A binder at this site has to cover nonpolar side chains on neighboring helices while accommodating the acids, lysines and exposed loop backbone around them. The target is general transcription factor II-I repeat domain-containing protein 2 from Chionoecetes opilio, possibly a single domain of it, and the binder is a nanobody. All structures and changes in binding described here are computed from modelled interfaces, and none is measured.

Target sequence: MASNVLSTLRERCQGVRYFSLALDESTDVKDTAQLVIFFRGVTDNLDVVEEFLQLVPLKGTTTGADVLCAVLKCVDEMGLDLAKLSAVTTDGAPAMVGSTKGFASLLTKHCRDLGHQQDIVRFHCIVH

Starting nanobody: QVQLVESGGGLVQAGGSLRLSCAASGRTSTILAMGWFRQAPGKEREFVAAISLSDGSTYYADSVKGRFTISRDNAKNTVYLQMNSLKPEDTAVYYCAASFQIGDDGLKEETVRYWGQGTQVTVSS

Structure prediction before any mutation:
């Protein structure tokens, strides 16, 4: 594991004023689904930071709660401040966009329960 | 990035009570569950109790149900384990645990992200 690369990545991502996460599903060589987590943040100087953060294997019955766990684990490992999360972009799958059990809804509720900013902007890509 | 500090362990006679506390500090916003495991000498570490930090649901191992109560403060940074009607078989090191998830049966050891250093509970006959 390349710890120097991870610590540099953490420092760049932690230095932003606000950030967003984009989640996308891809398929590996064995046709196993994978969740890809991308980061885009803006510093106080309006510099843009764009990084691939993590690739997470998906089980055949991945739920919105499973996706939330993967995202929270990623945020924790990167040392990111959830109070700075301003937007999420997902695909349109039910696990992502379901009104009560979808990832986006669960994340929004979690952040509200913590007292963070309530207006996380939610986007989902129609091309998937 | 999260530190867990247990307190409240000690020596108590059978039938007695103890209250354990676990204070979480650092970047705690990602933690969805906190709880307790215990490990007696020569045995595997086992789940005791957990609480969901999102909805307050509680979970107990069968061996402690009705005797132990897990709770949290309103700030969700401290959890408590009230242990009543203690038995010699409750003697163990008790570990605070924090996780990004909680299941229908509480916490699984393999999903625990952060552990405390442990606090000794000794129940004498």
């Amino acid at each position: 594991m390349a710890s120097n690369v991870l610590s540099t990545l953490r420092e760049r991502c932690q230095g932003v004023r606000y950030f967003s996460l984009a989640l996308d599903e891809s398929t590996d060589v064995k046709d196993t689904a994978q969740l890809v987590i991308f980061f885009r943040g803006v510093t106080d100087n309006l510099d843009v930071v764009e990084e691939f953060l993590q690739l997470v294997p998906l089980k055949g019955t991945t739920t919105g709660a499973d996706v939330l766990c993967a995202v929270l684990k990623c945020v924790d490992e990167m040392g990111l401040d959830l109070a700075k999360l301003s937007a999420v972009t997902t695909d349109g799958a039910p696990a992502m966009v379901g009104s009560t059990k979808g990832f986006a809804s669960l994340l929004t509720k979690h952040c509200r329960d913590l007292g963070h900013q309530q207006d996380i902007v939610r986007f989902h890509c129609i091309v998937h | 990035q999260v530190q867990l500090v247990e307190s409240g362990g000690g020596l108590v006679q059978a039938g007695g009570s103890l209250r354990l506390s676990c204070a979480a500090s650092g970047r705690t916003s990602t933690i969805l569950a906190m709880g307790w495991f215990r490990q007696a000498p020569g045995k595997e570490r086992e789940f005791v109790a957990a609480i969901s930090l999102s909805d307050g649901s509680t979970y107990y191992a069968d061996s402690v149900k009705g005797r132990f109560t897990i709770s949290r403060d309103n700030a969700k940074n401290t959890v408590y384990l009230q242990m009543n009607s203690l038995k010699p078989e409750d003697t163990a090191v008790y570990y605070c645990a924090a996780s990004f998830q909680i299941g229908d049966d509480g916490l699984k050891e393999e999903t625990v992200r952060y552990w405390g250093q442990g606090t000794q509970v000794t129940v004498s006959s």

Numbering is sequential along each chain, with no antibody scheme applied. At the start, the binder's CDR1 loop reaches target L72, V75, D76, G79, L82 and H110, while its CDR3 loop lies along the helix bearing target C69, L72, K73 and D76. Every edit is to the binder.

## Design 1: Y114→G

Binder Y114, in CDR3, lies against target D76 and hydrogen-bonds to it. Replacing it with glycine gives a predicted loss relative to the start. G114 makes no lasting target contact, and a new hydrogen bond from binder Q101 to target D66 appears not to compensate. The tyrosine probably matters because it offers both a broad surface and a donor for the acid.

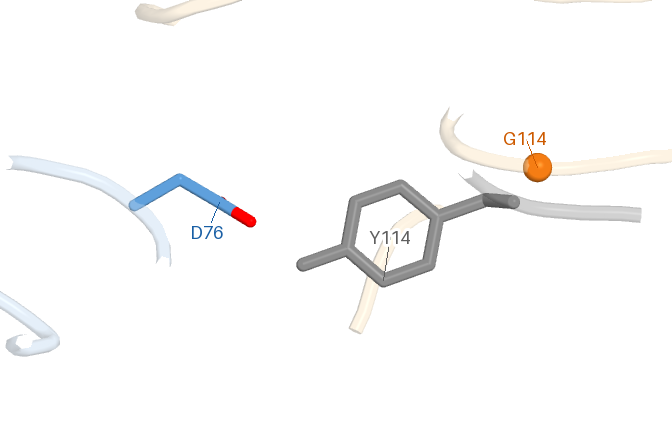
Y114→G near target D76, with the old side chain in gray, the new residue in orange and the target in blue. These views use one predicted model apiece and draw its polar contacts as dashes; the description keeps to bonds found in a majority of the models.

## Design 2: S29→M

In CDR1, binder S29 touches target L82, and its backbone hydrogen-bonds to target H110. With methionine here, predicted binding is about the same, so the starting design stays. M29 keeps those contacts and extends to target A83 and H116, while binder T30 loses touch with target L72. The added and lost packing may simply cancel.

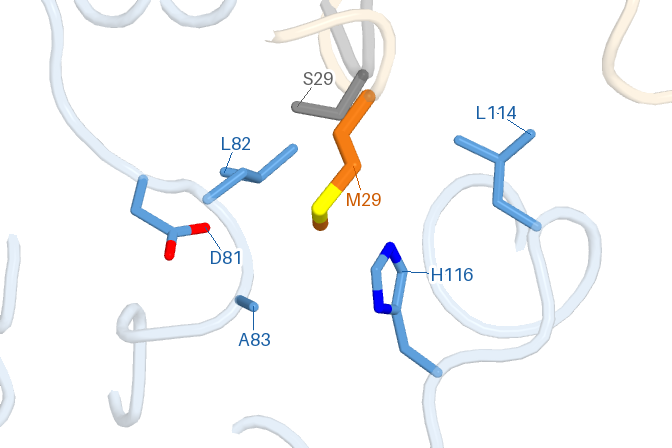
S29→M among target D81, L82, A83, L114 and H116.

## Design 3: R27→K/Y114→N

Binder R27, in CDR1, rests against target G79 and hydrogen-bonds to its backbone, while binder Y114 engages target D76. The pair of edits is disfavored by the calculation. K27 keeps the backbone bond, but N114 finds no stable partner, and the nanobody shifts, separating its S29 from target L82 and H110. Losing the tyrosine is a plausible cause, given design 1, though the lysine may contribute.

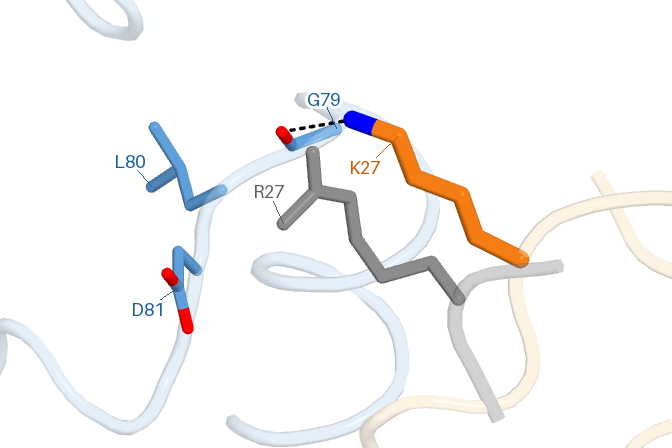
R27→K beside target G79, L80 and D81.

## Design 4: T30→W

Binder T30, in CDR1, nestles among target L72, V75 and D76. Tryptophan brings a large predicted loss. The nanobody can no longer be placed with confidence, so there are no new contacts to read. Most likely the space that fits a threonine cannot take an indole ring.

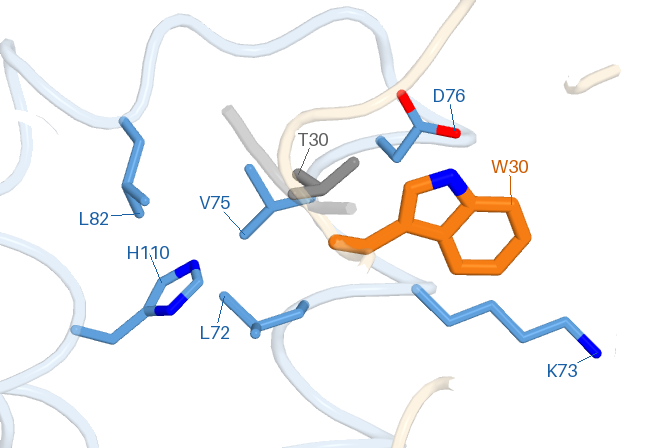
T30→W with target L72, V75, D76, L82 and H110.

## Design 5: F100→V

The ring of binder F100, in CDR3, covers target L72, K73 and D76. The calculation strongly disfavors valine and yields no reliable bound arrangement. Valine is also nonpolar, which suggests that this helix face calls for the reach or flat shape of phenylalanine as well as its hydrophobicity.

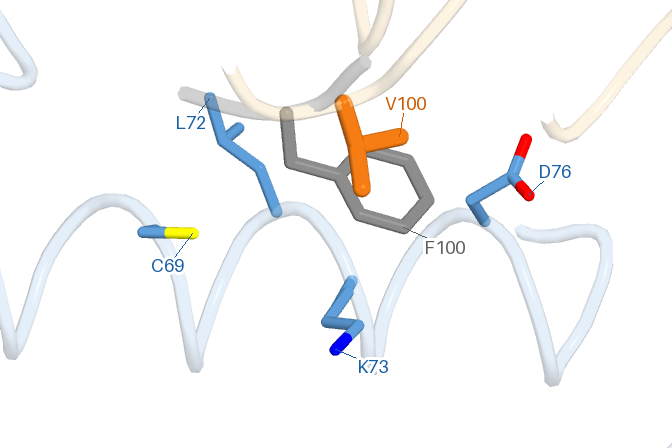
F100→V against target C69, L72, K73 and D76.

## Design 6: L32→P/R113→K/Y114→K

Binder L32, in CDR1, touches target L72 and H110. In CDR3, R113 forms a salt bridge with target D76, the acid that binder Y114 also engages. The predicted loss is large, and the binding geometry becomes uncertain. Proline may distort CDR1, and lysine may be a poor substitute for the tyrosine ring, but the effects cannot be separated.

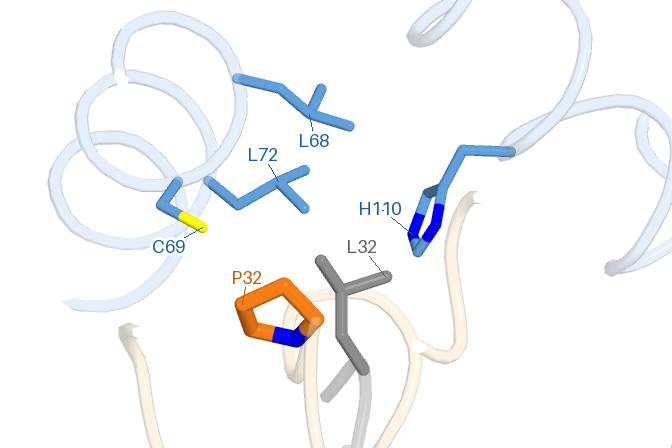
L32→P near target L68, C69, L72 and H110.

## Design 7: F100→L/I102→V

Both edits fall in CDR3, where binder F100 lies over target L72, K73 and D76, and binder I102 has no persistent target contact. Together they are strongly disfavored by the calculation, and no trustworthy complex emerges. Design 5 makes the missing ring the likelier explanation, although I102 could help shape the loop.

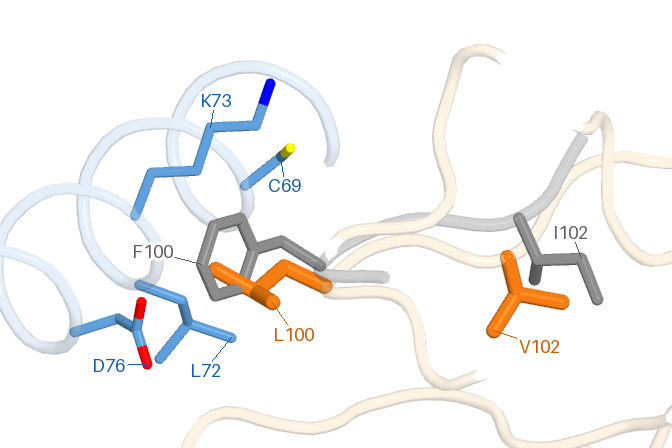
F100→L/I102→V with target C69, L72, K73 and D76.

## Design 8: R27→S/T30→S/Y114→D

Before these edits, binder R27 meets target G79, T30 sits against target L72, V75 and D76, and Y114 bonds to that same D76. The result is a predicted loss. S30 hydrogen-bonds to target D76 but gives up the threonine's packing, and neither S27 nor D114 holds a contact. The nanobody shifts, moving its L32 from target L72 toward target D113 and L114. Reduced packing and an added acid near target D76 could both be costly.

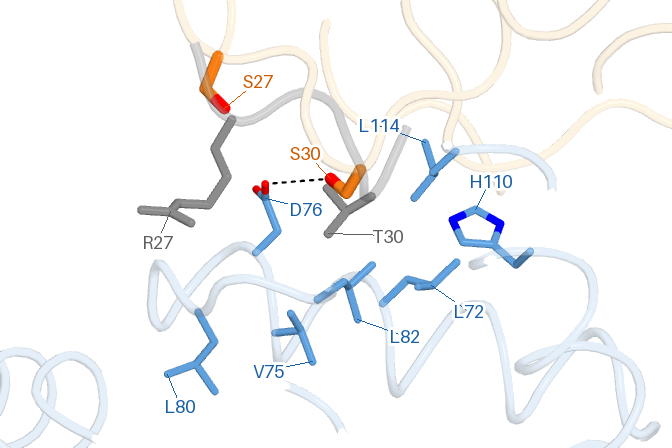
T30→S/R27→S with target L72, V75, D76, L80 and L82.

## Design 9: R27→P/Y114→G

These edits remove the binder side chains that hydrogen-bond to the backbone of target G79 and to target D76. A large predicted loss follows, leaving the nanobody's placement unresolved. Y114→G alone is less damaging, so proline seems to add a cost, perhaps by removing the arginine's grip or constraining CDR1.

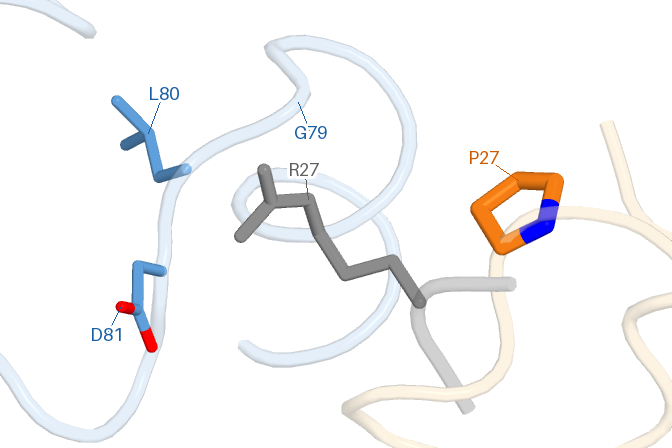
R27→P beside target G79, L80 and D81.

## Design 10: S29→D/L32→I

In the starting design, still the best design so far, binder S29 contacts target L82 and H110, and binder L32 contacts target L72 and H110. The calculation favors this pair, and both edits are carried forward. D29 keeps the serine's contacts and adds a hydrogen bond to the backbone of target L82, while I32 has the same partners as leucine. The new bond may outweigh repulsion from nearby target D81, but neither edit is tested alone.

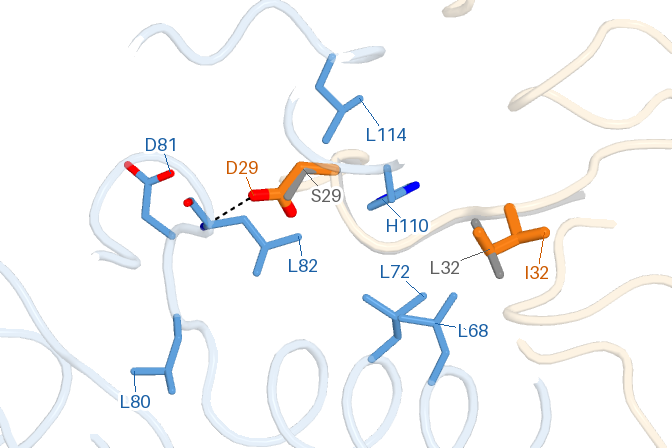
S29→D/L32→I among target L72, D81, L82 and H110.

## Design 11: F100→I/Y114→H

Binder F100 now spans target C69, L72, K73 and D76, and binder Y114 still sits by target D76. Against design 10, editing both produces a large predicted loss, with no dependable docking geometry. Isoleucine probably shares valine's difficulty in covering the helix, though histidine may also fall short of the tyrosine.

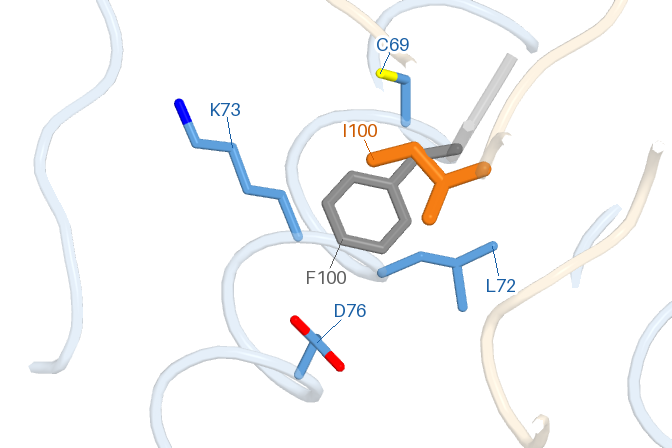
F100→I against target C69, L72, K73 and D76.

## Design 12: R113→N

Binder R113 makes a salt bridge to target D76, and asparagine is shorter and neutral. This single edit gives a predicted gain, making this the best design so far. N113 has no consistent target contact in this model, so the contacts do not explain the result. One possibility is that the bridge repays too little of the cost of ordering and desolvating an arginine.

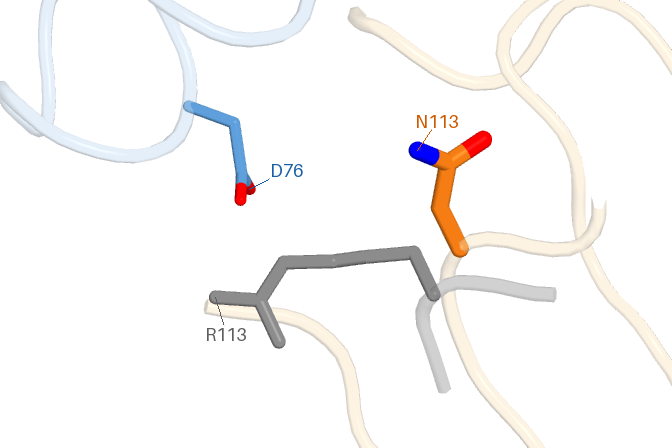
R113→N near target D76.

## Design 13: D29→S/I32→L/F100→L

Binder D29, bonded to target L82 and H110, and I32, touching target L72 and H110, return to their starting identities. Binder F100, spread over the target helix from C69 to D76, becomes leucine. The calculation strongly disfavors the combination and cannot settle on a complex. The reversions presumably surrender the earlier gain, but the severity resembles that of the other designs lacking F100.

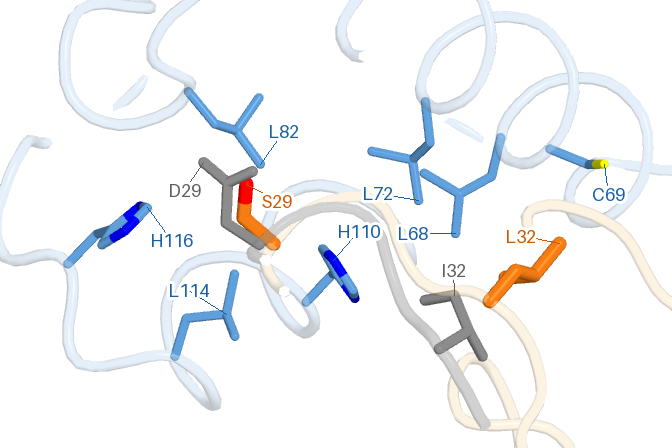
D29→S/I32→L with target L72, L82, H110 and H116.

## Design 14: D29→N/I32→M/S54→K

In design 12, binder D29 bonds to target L82 and H110 but lies near the like charge of target D81. Binder I32 touches target L72 and H110, and S54, in CDR2, only grazes target K109 and D113. These edits are favored by the calculation, and all are kept.

N29 retains the bond to the target's L82 backbone, hydrogen-bonds to target D81 and engages target H116. M32 leaves target L72 to lie across H110, D113 and L114. K54 forms a salt bridge with target D113, despite nearby target K109. Elsewhere, binder R27 trades its G79 contacts for a salt bridge with target D81, and framework Q1 and V2 reach target D76. Better charge matching is a likely reason, though no single edit can be credited.

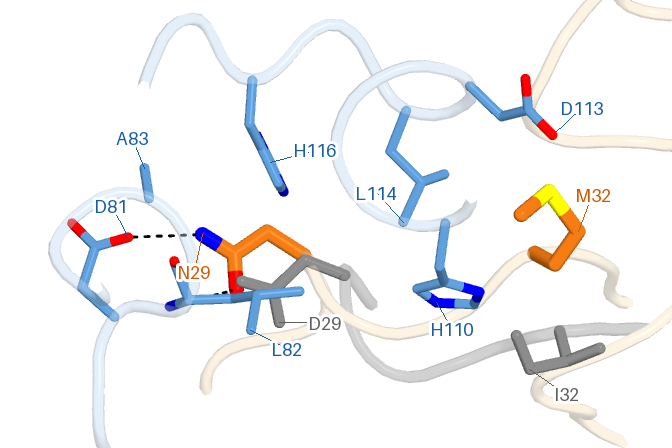
D29→N/I32→M among target D81, L82, H110, D113, L114 and H116.

## Design 15: I31→G/K54→L/Y114→Q

Binder I31, in CDR1, just brushes target L114, K54 pairs with target D113, and binder Y114 rests on target K73 and D76, hydrogen-bonding to the latter. Relative to design 14, the predicted loss is large, and the new contacts cannot be assigned reliably. The missing salt bridge, the missing ring and a more flexible CDR1 could each play a part.

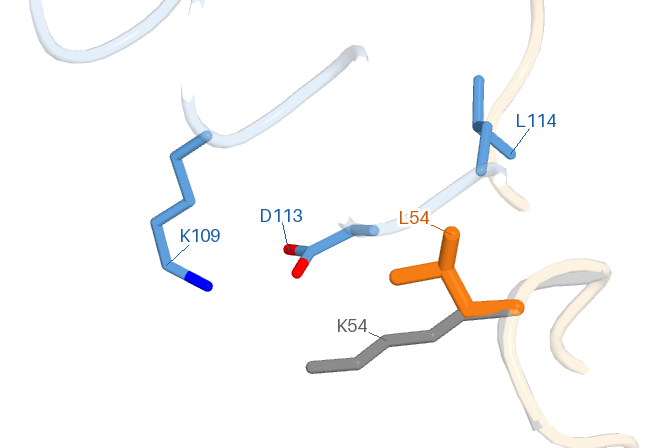
K54→L, laid onto the earlier design's pose, with target K109, D113 and L114.

## What this target wants

Design 14 is the best overall, with a confidently modelled interface and a large predicted gain over the start. Its net edits are S29→N/L32→M/S54→K/R113→N.

Final nanobody: QVQLVESGGGLVQAGGSLRLSCAASGRTNTIMAMGWFRQAPGKEREFVAAISLKDGSTYYADSVKGRFTISRDNAKNTVYLQMNSLKPEDTAVYYCAASFQIGDDGLKEETVNYWGQGTQVTVSS

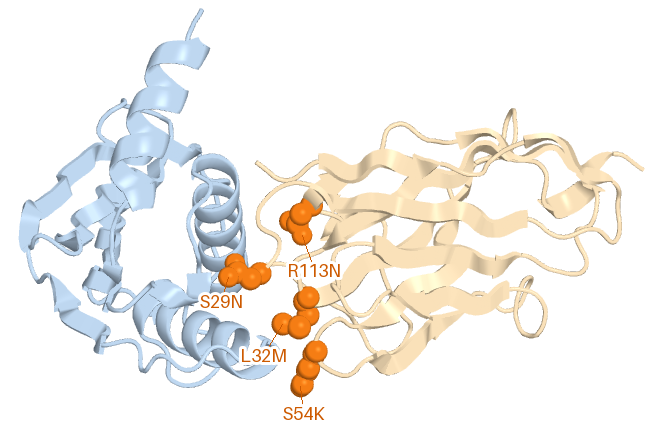
The final complex, with the target in pale blue, the binder in pale orange and side chains that differ from the start as orange spheres.

The predictions favor a core of binder F100, T30 and Y114 on the target helix that carries L72, K73 and D76. That means an aromatic ring at 100, a compact side chain at 30, and a ring able to donate a hydrogen bond at 114. A single-edit design supports keeping each.

Around this core, the predictions favor a hydrogen-bonding partner for target D81 and the L82 backbone at binder position 29, a nonpolar chain against target H110 at 32, and a positive charge facing target D113 at 54. These preferences come from combined edits, as does the case for retaining binder R27 by the target loop. At binder position 113, neutral asparagine is preferred to arginine, so a modelled salt bridge is not always worth keeping.

The calculation disfavors bulk at 30, aliphatic replacements at 100, removal of the tyrosine at 114, and the combinations that put proline into CDR1. Reaching more of the target, as methionine does at 29, need not bring a predicted gain.